Target, a carrier domain-containing protein from Spirosoma (possibly a single domain of it): MTNYERAFQKLQQFLSRTFTLPYSTIAAYQQLQGTLGLSEWEFTEAVVVLETHFGVVLPDEALTPRLTVGELCTLVSQQAGIPNR

Starting binder, a 120-residue nanobody: EVQLVESGGGLVQAGGSLRLSCAASGFTVSKNPMTWYRQAPGKEREWVAAIFLFEPDEYADSVKGRFTISRDNSKNTVYLQMNSLKPEDTAVYYCNVATSGRFLGRKRYWGQGTQVTVSS

The site lay mainly on the target's helix from Glu40 to Thr52, which mixes acidic and nonpolar side chains, and extended to Phe14, Arg17, Thr18 and the stretch from Val57 to Leu63. The binder met it with all three CDRs and framework residues Tyr37 and Trp47. Residues are numbered sequentially along each chain, not by an antibody scheme. All structures and effects came from comparing computed models, and none was measured.

## Candidate 1: F54Y

Binder Phe54, in CDR2, lay against target Thr18, Glu42 and Glu45, and its backbone hydrogen-bonded to Glu45. In the F54Y variant, the predicted hold on the target was essentially unchanged. Tyrosine lost Thr18 but kept the other contacts, suggesting that either ring could serve. The starting design remained the current lead.

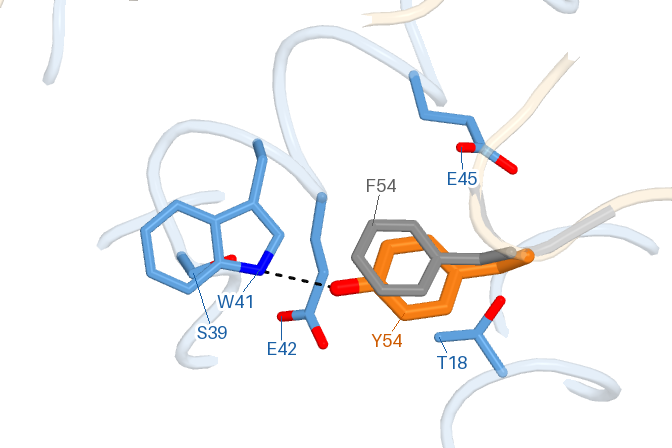
F54Y near target Thr18, Glu42 and Glu45, with the old side chain gray, the new one orange and target residues blue. Throughout, dashed lines are the polar contacts of just the one model drawn; the text counts only contacts that most of the models share.

## Candidate 2: F52G

Binder Phe52, also in CDR2, covered target Glu45, Val48 and Val49. With F52G, predicted affinity worsened sharply, and the swap was dropped. The complex could not be modelled reliably. Removing the ring probably left the nonpolar valine patch uncovered, and glycine may also have loosened the loop.

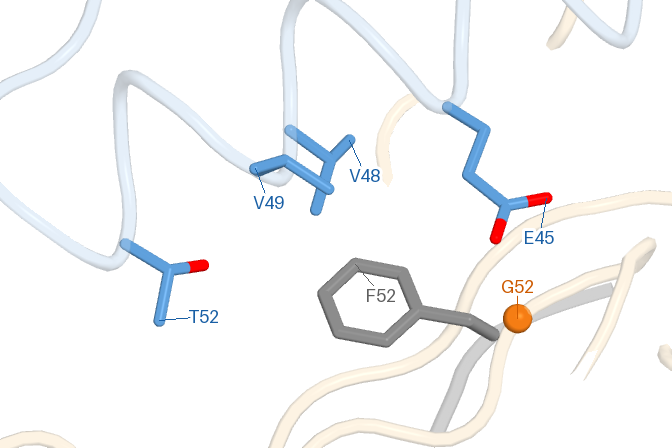
F52G near target Glu45, Val48 and Val49.

## Candidate 3: R108Y

In CDR3, binder Arg108 formed salt bridges with target Glu51 and Asp60, touched Val57 and made a backbone hydrogen bond to Asp60. For R108Y, modelled binding deteriorated, so arginine stayed. No dependable pose emerged, but a neutral ring could not have supplied the positive charge that probably suited these acidic residues.

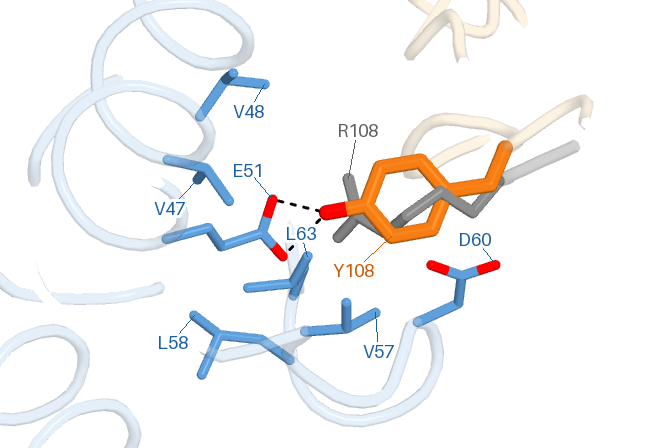
R108Y near target Glu51, Val57 and Asp60.

## Candidate 4: F54N

This swap put asparagine in place of the binder ring that rested on target Thr18, Glu42 and Glu45. The computed effect of F54N on binding was unfavorable, and it was set aside. The binder's placement became uncertain. Since tyrosine had been tolerated, the position appeared to need a broad packing surface that a small amide lacked.

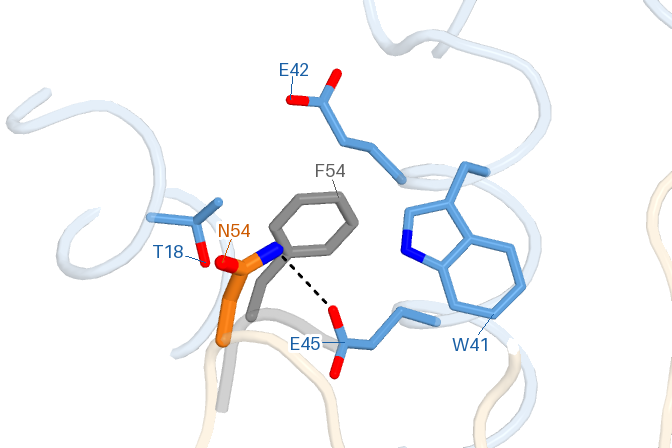
F54N near target Thr18, Glu42 and Glu45.

## Candidate 5: E55G

Binder Glu55, in CDR2, touched target Phe14, formed a salt bridge with Arg17 and hydrogen-bonded to Glu45 through its backbone. The E55G variant was predicted to hold the target about as firmly as the current lead, which stayed in place. Only the backbone bond survived, implying that the side chain, salt bridge included, added little net benefit.

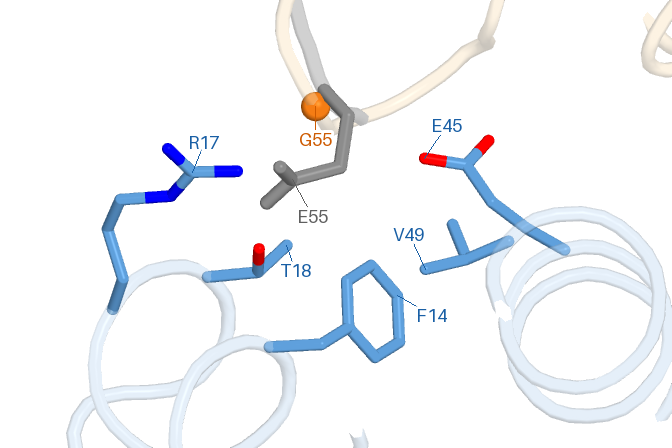
E55G near target Phe14, Arg17 and Glu45.

## Candidate 6: R106E

Binder Arg106, in CDR3, rested on target Phe43 and Leu63. Predicted affinity worsened with R106E, which was not kept. The model gave no trustworthy arrangement. Glutamate probably offered less nonpolar surface than arginine's long chain, while bringing negative charge to an already acidic region.

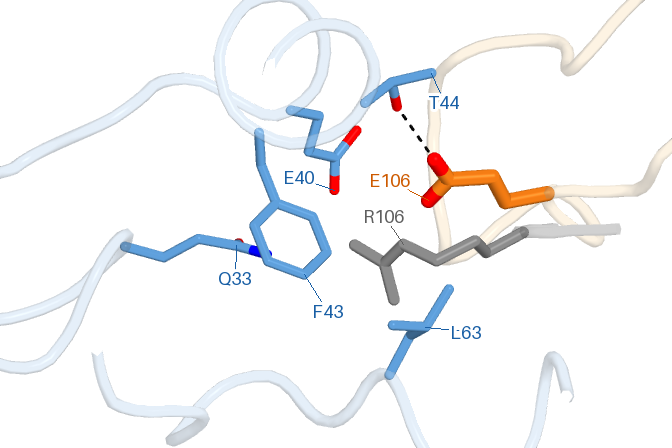
R106E near target Glu40, Phe43 and Leu63.

## Candidate 7: R106Y

The same binder arginine, lying on target Phe43 and Leu63, was changed to tyrosine. For R106Y, modelled binding improved, and this candidate became the current lead. Tyr106 kept those contacts and added target Thr44 and Val47. Elsewhere, binder Pro33 reached target Glu45, while binder Ser100 lost its hydrogen bond to Thr44. Together with the glutamate result, this suggested that the largely nonpolar patch rewarded packing surface and did not require a charge.

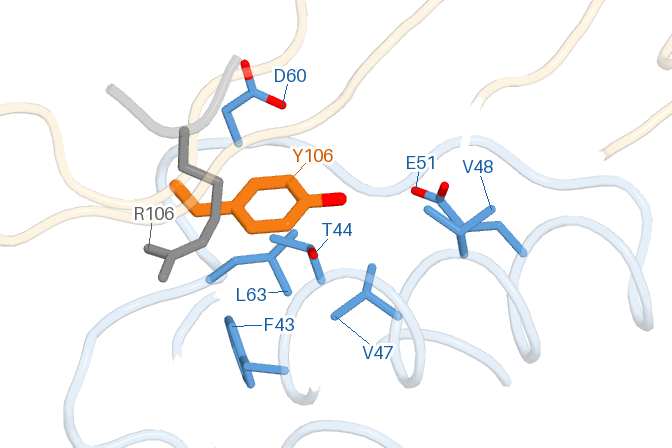
R106Y near target Phe43, Thr44, Val47 and Leu63.

## Candidate 8: S100T

In the current lead, binder Ser100 of CDR3 sat against target Glu40. The computed effect of S100T on binding was negligible, and serine was retained. Threonine also touched Glu40, while binder Tyr106 lost contact with target Val47. The added methyl group apparently found nothing useful to cover.

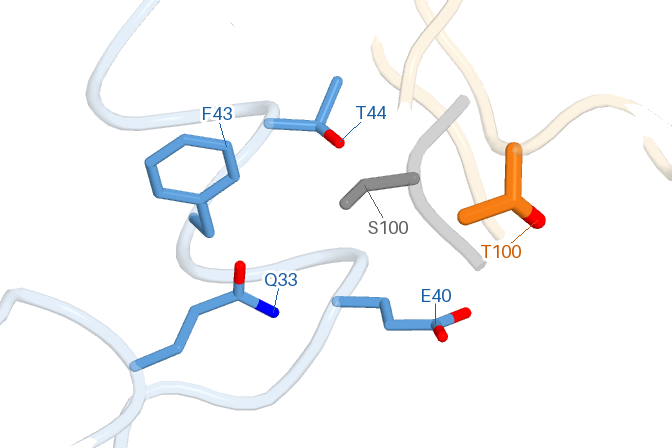
S100T near target Glu40 and Thr44.

## Candidate 9: F52S

Serine replaced binder Phe52, the ring over target Glu45, Val48 and Val49. In the F52S variant, the predicted hold was far weaker, and the swap was discarded. As with glycine, no reliable complex was obtained. The shared result pointed to the loss of nonpolar bulk more than to glycine's flexibility.

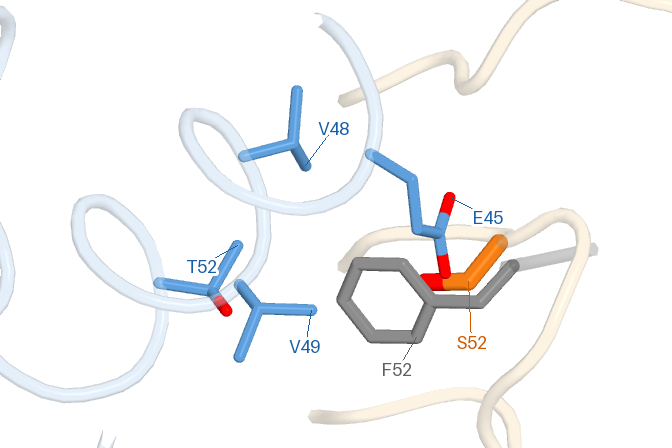
F52S near target Glu45, Val48 and Val49.

## Candidate 10: A98L

Binder Ala98, in CDR3, only grazed target Thr44 and Val48. With A98L, predicted affinity improved greatly, making R106Y+A98L the current lead. Leu98 settled against target Thr44, Val47 and Leu63, probably filling a nonpolar space that alanine was too short to occupy.

Neighboring contacts shifted too. Binder Tyr106 gave up Val47 but gained contact with target Glu40 and a hydrogen bond to Gln33, and binder Arg108 formed a hydrogen bond to the backbone of target Leu58. Some of the benefit may have come from this reseating of CDR3.

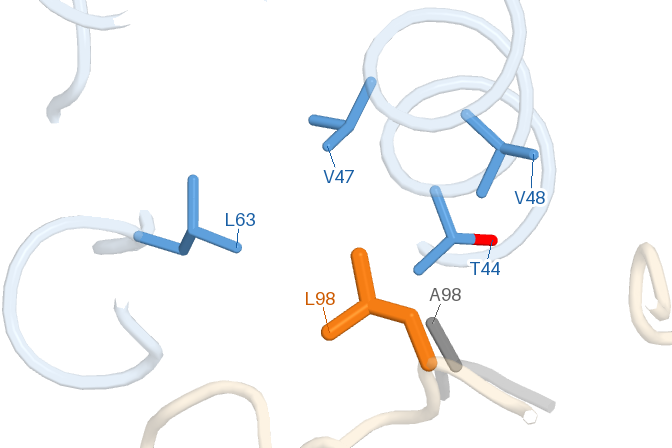
A98L near target Thr44, Val47, Val48 and Leu63.

## Candidate 11: A50P

Binder Ala50, in CDR2, made marginal contact with target Thr52. For A50P, modelled binding held steady, and the current lead stood. Proline fitted more closely against Thr52, and binder Trp47 gained a hydrogen bond to that residue's backbone. These additions did not explain the flat result.

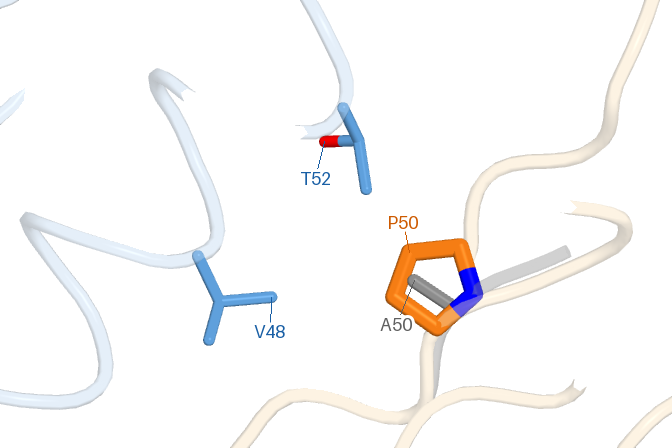
A50P near target Val48 and Thr52.

## Candidate 12: N32Y

Binder Asn32, in CDR1, had no consistent contact with the target. N32Y had no appreciable computed effect on binding and was not adopted. Tyrosine reached target Thr44, but binder Tyr106 lost its contact with target Glu40, so the changes may have offset each other.

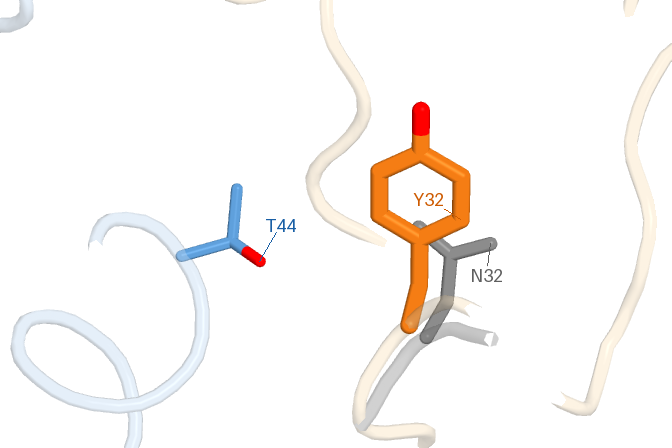
N32Y near target Thr44.

## Candidate 13: S100P

By this stage, binder Ser100 hydrogen-bonded to target Glu40. In the S100P variant, the predicted hold was much the same, so serine again stayed. Proline leaned on Glu40 without the bond, and binder Leu98 gained contact with target Val48. With threonine also tolerated earlier, serine itself seemed dispensable.

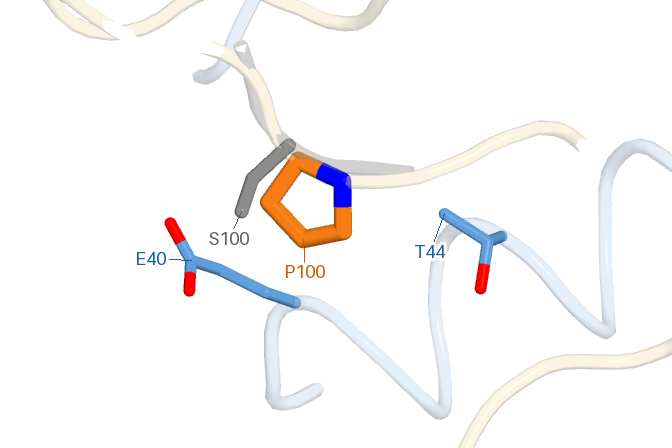
S100P near target Glu40 and Thr44.

## Candidate 14: K107Y

Binder Lys107, in CDR3, merely brushed target Asp60. Predicted affinity was maintained with K107Y, which was not carried forward. Tyrosine was similarly distant, suggesting that this side chain contributed little. Binder Arg108 picked up a salt bridge with Asp60, without evident benefit.

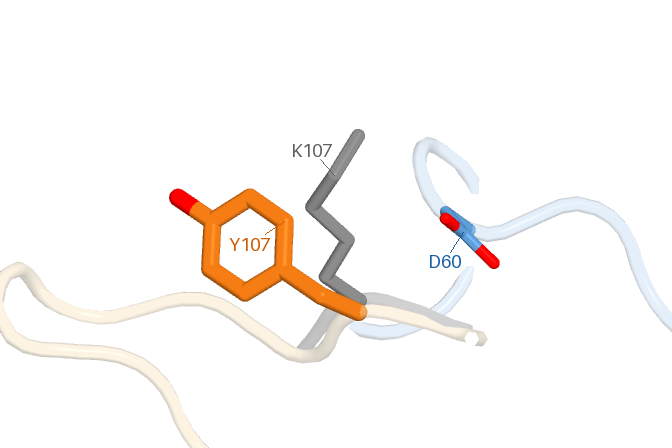
K107Y near target Asp60.

## Candidate 15: K31S

Binder Lys31, in CDR1, lay against target Trp41. For K31S, modelled binding stayed level, leaving the current lead in place. Serine still touched Trp41, so the contact apparently needed neither lysine's length nor its charge.

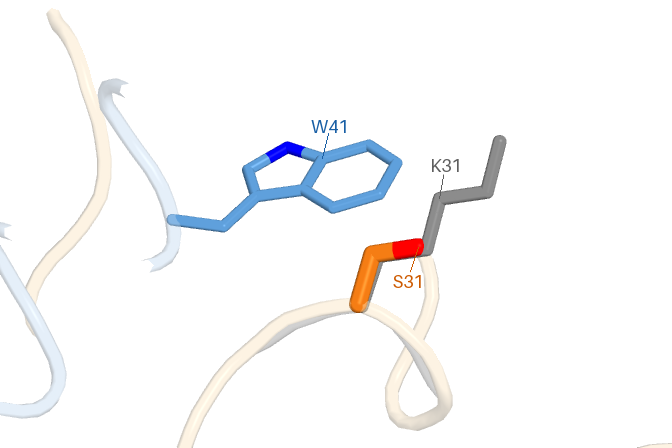
K31S near target Trp41.

## Candidate 16: G105L

Binder Gly105, in CDR3, had only a glancing contact with target Leu63. The computed effect of G105L on binding was neutral, and glycine was kept. Leucine found no stable contact with the target, probably because it pointed away from the surface.

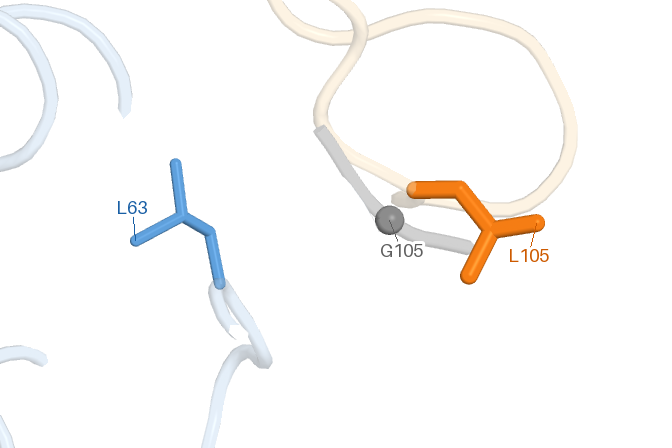
G105L near target Leu63.

## Candidate 17: T99A

Binder Thr99, in CDR3, just skimmed target Thr44. In the T99A variant, the predicted hold was about the same, and the swap was not taken up. Alanine made no lasting contact, which suggested that the original one had been incidental.

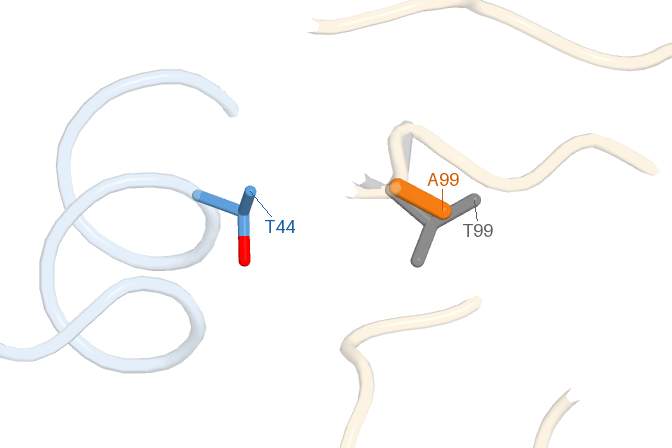
T99A near target Thr44.

## Candidate 18: K31M

Methionine replaced the binder's Lys31 beside target Trp41. With K31M, predicted affinity was again maintained, and lysine remained. Methionine preserved the Trp41 contact, as serine had, so the position appeared largely indifferent to size and polarity among the residues tried.

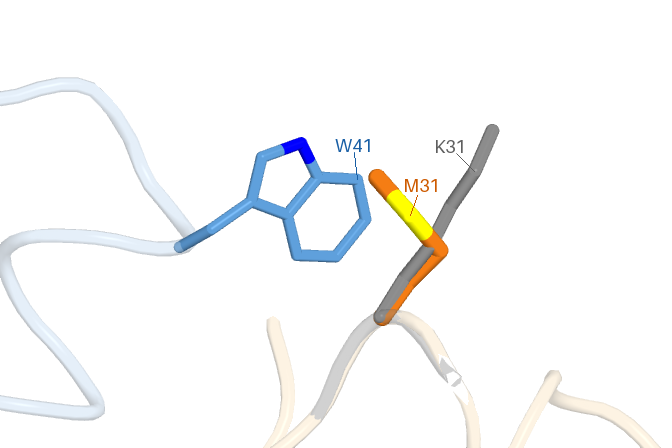
K31M near target Trp41.

## Final design and target preferences

The best design overall was R106Y+A98L: EVQLVESGGGLVQAGGSLRLSCAASGFTVSKNPMTWYRQAPGKEREWVAAIFLFEPDEYADSVKGRFTISRDNSKNTVYLQMNSLKPEDTAVYYCNVLTSGRFLGYKRYWGQGTQVTVSS

Its predicted binding was far better than that of the starting design, and its interface was modelled with confidence. Binder Leu98 and Tyr106 shared the surface around target Thr44 and Leu63, while framework Glu44 of the binder also met target Pro83 and Asn84.

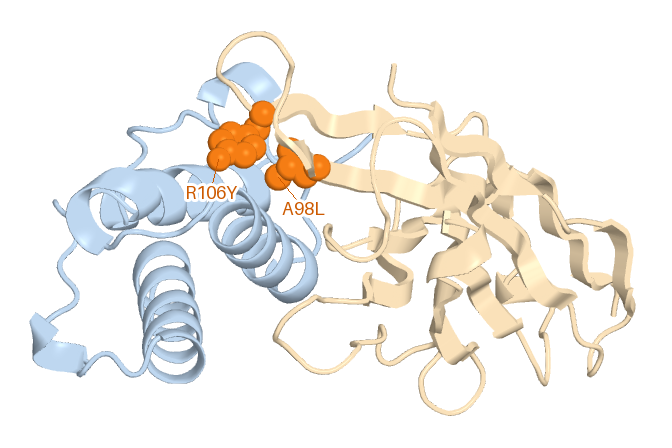
The final complex, with the target pale blue, the binder pale orange and the side chains that differ from the start as orange spheres.

The predictions favored covering the target's nonpolar patches with substantial side chains. On the binder, this meant phenylalanine at 52 over target Val48 and Val49, leucine at 98 against Val47 and Leu63, and tyrosine at 106 on Phe43 and Leu63, with a hydrogen bond to Gln33. They also favored an aromatic ring at 54 beside target Glu42 and Glu45, and arginine at 108 facing Glu51 and Asp60. The CDR2 backbone hydrogen bonds to Glu45 persisted in the final design, although their importance was not tested separately.

The predictions argued against small residues at 52, a small polar residue at 54, negative charge at 106 and trading the arginine at 108 for a neutral ring. Binder positions 31, 32, 50, 55, 99, 100, 105 and 107 tolerated the swaps tried without gaining from them. Added contacts alone did not ensure better modelled binding, and the gains came where a larger nonpolar surface met the patch formed by target Phe43, Thr44, Val47 and Leu63.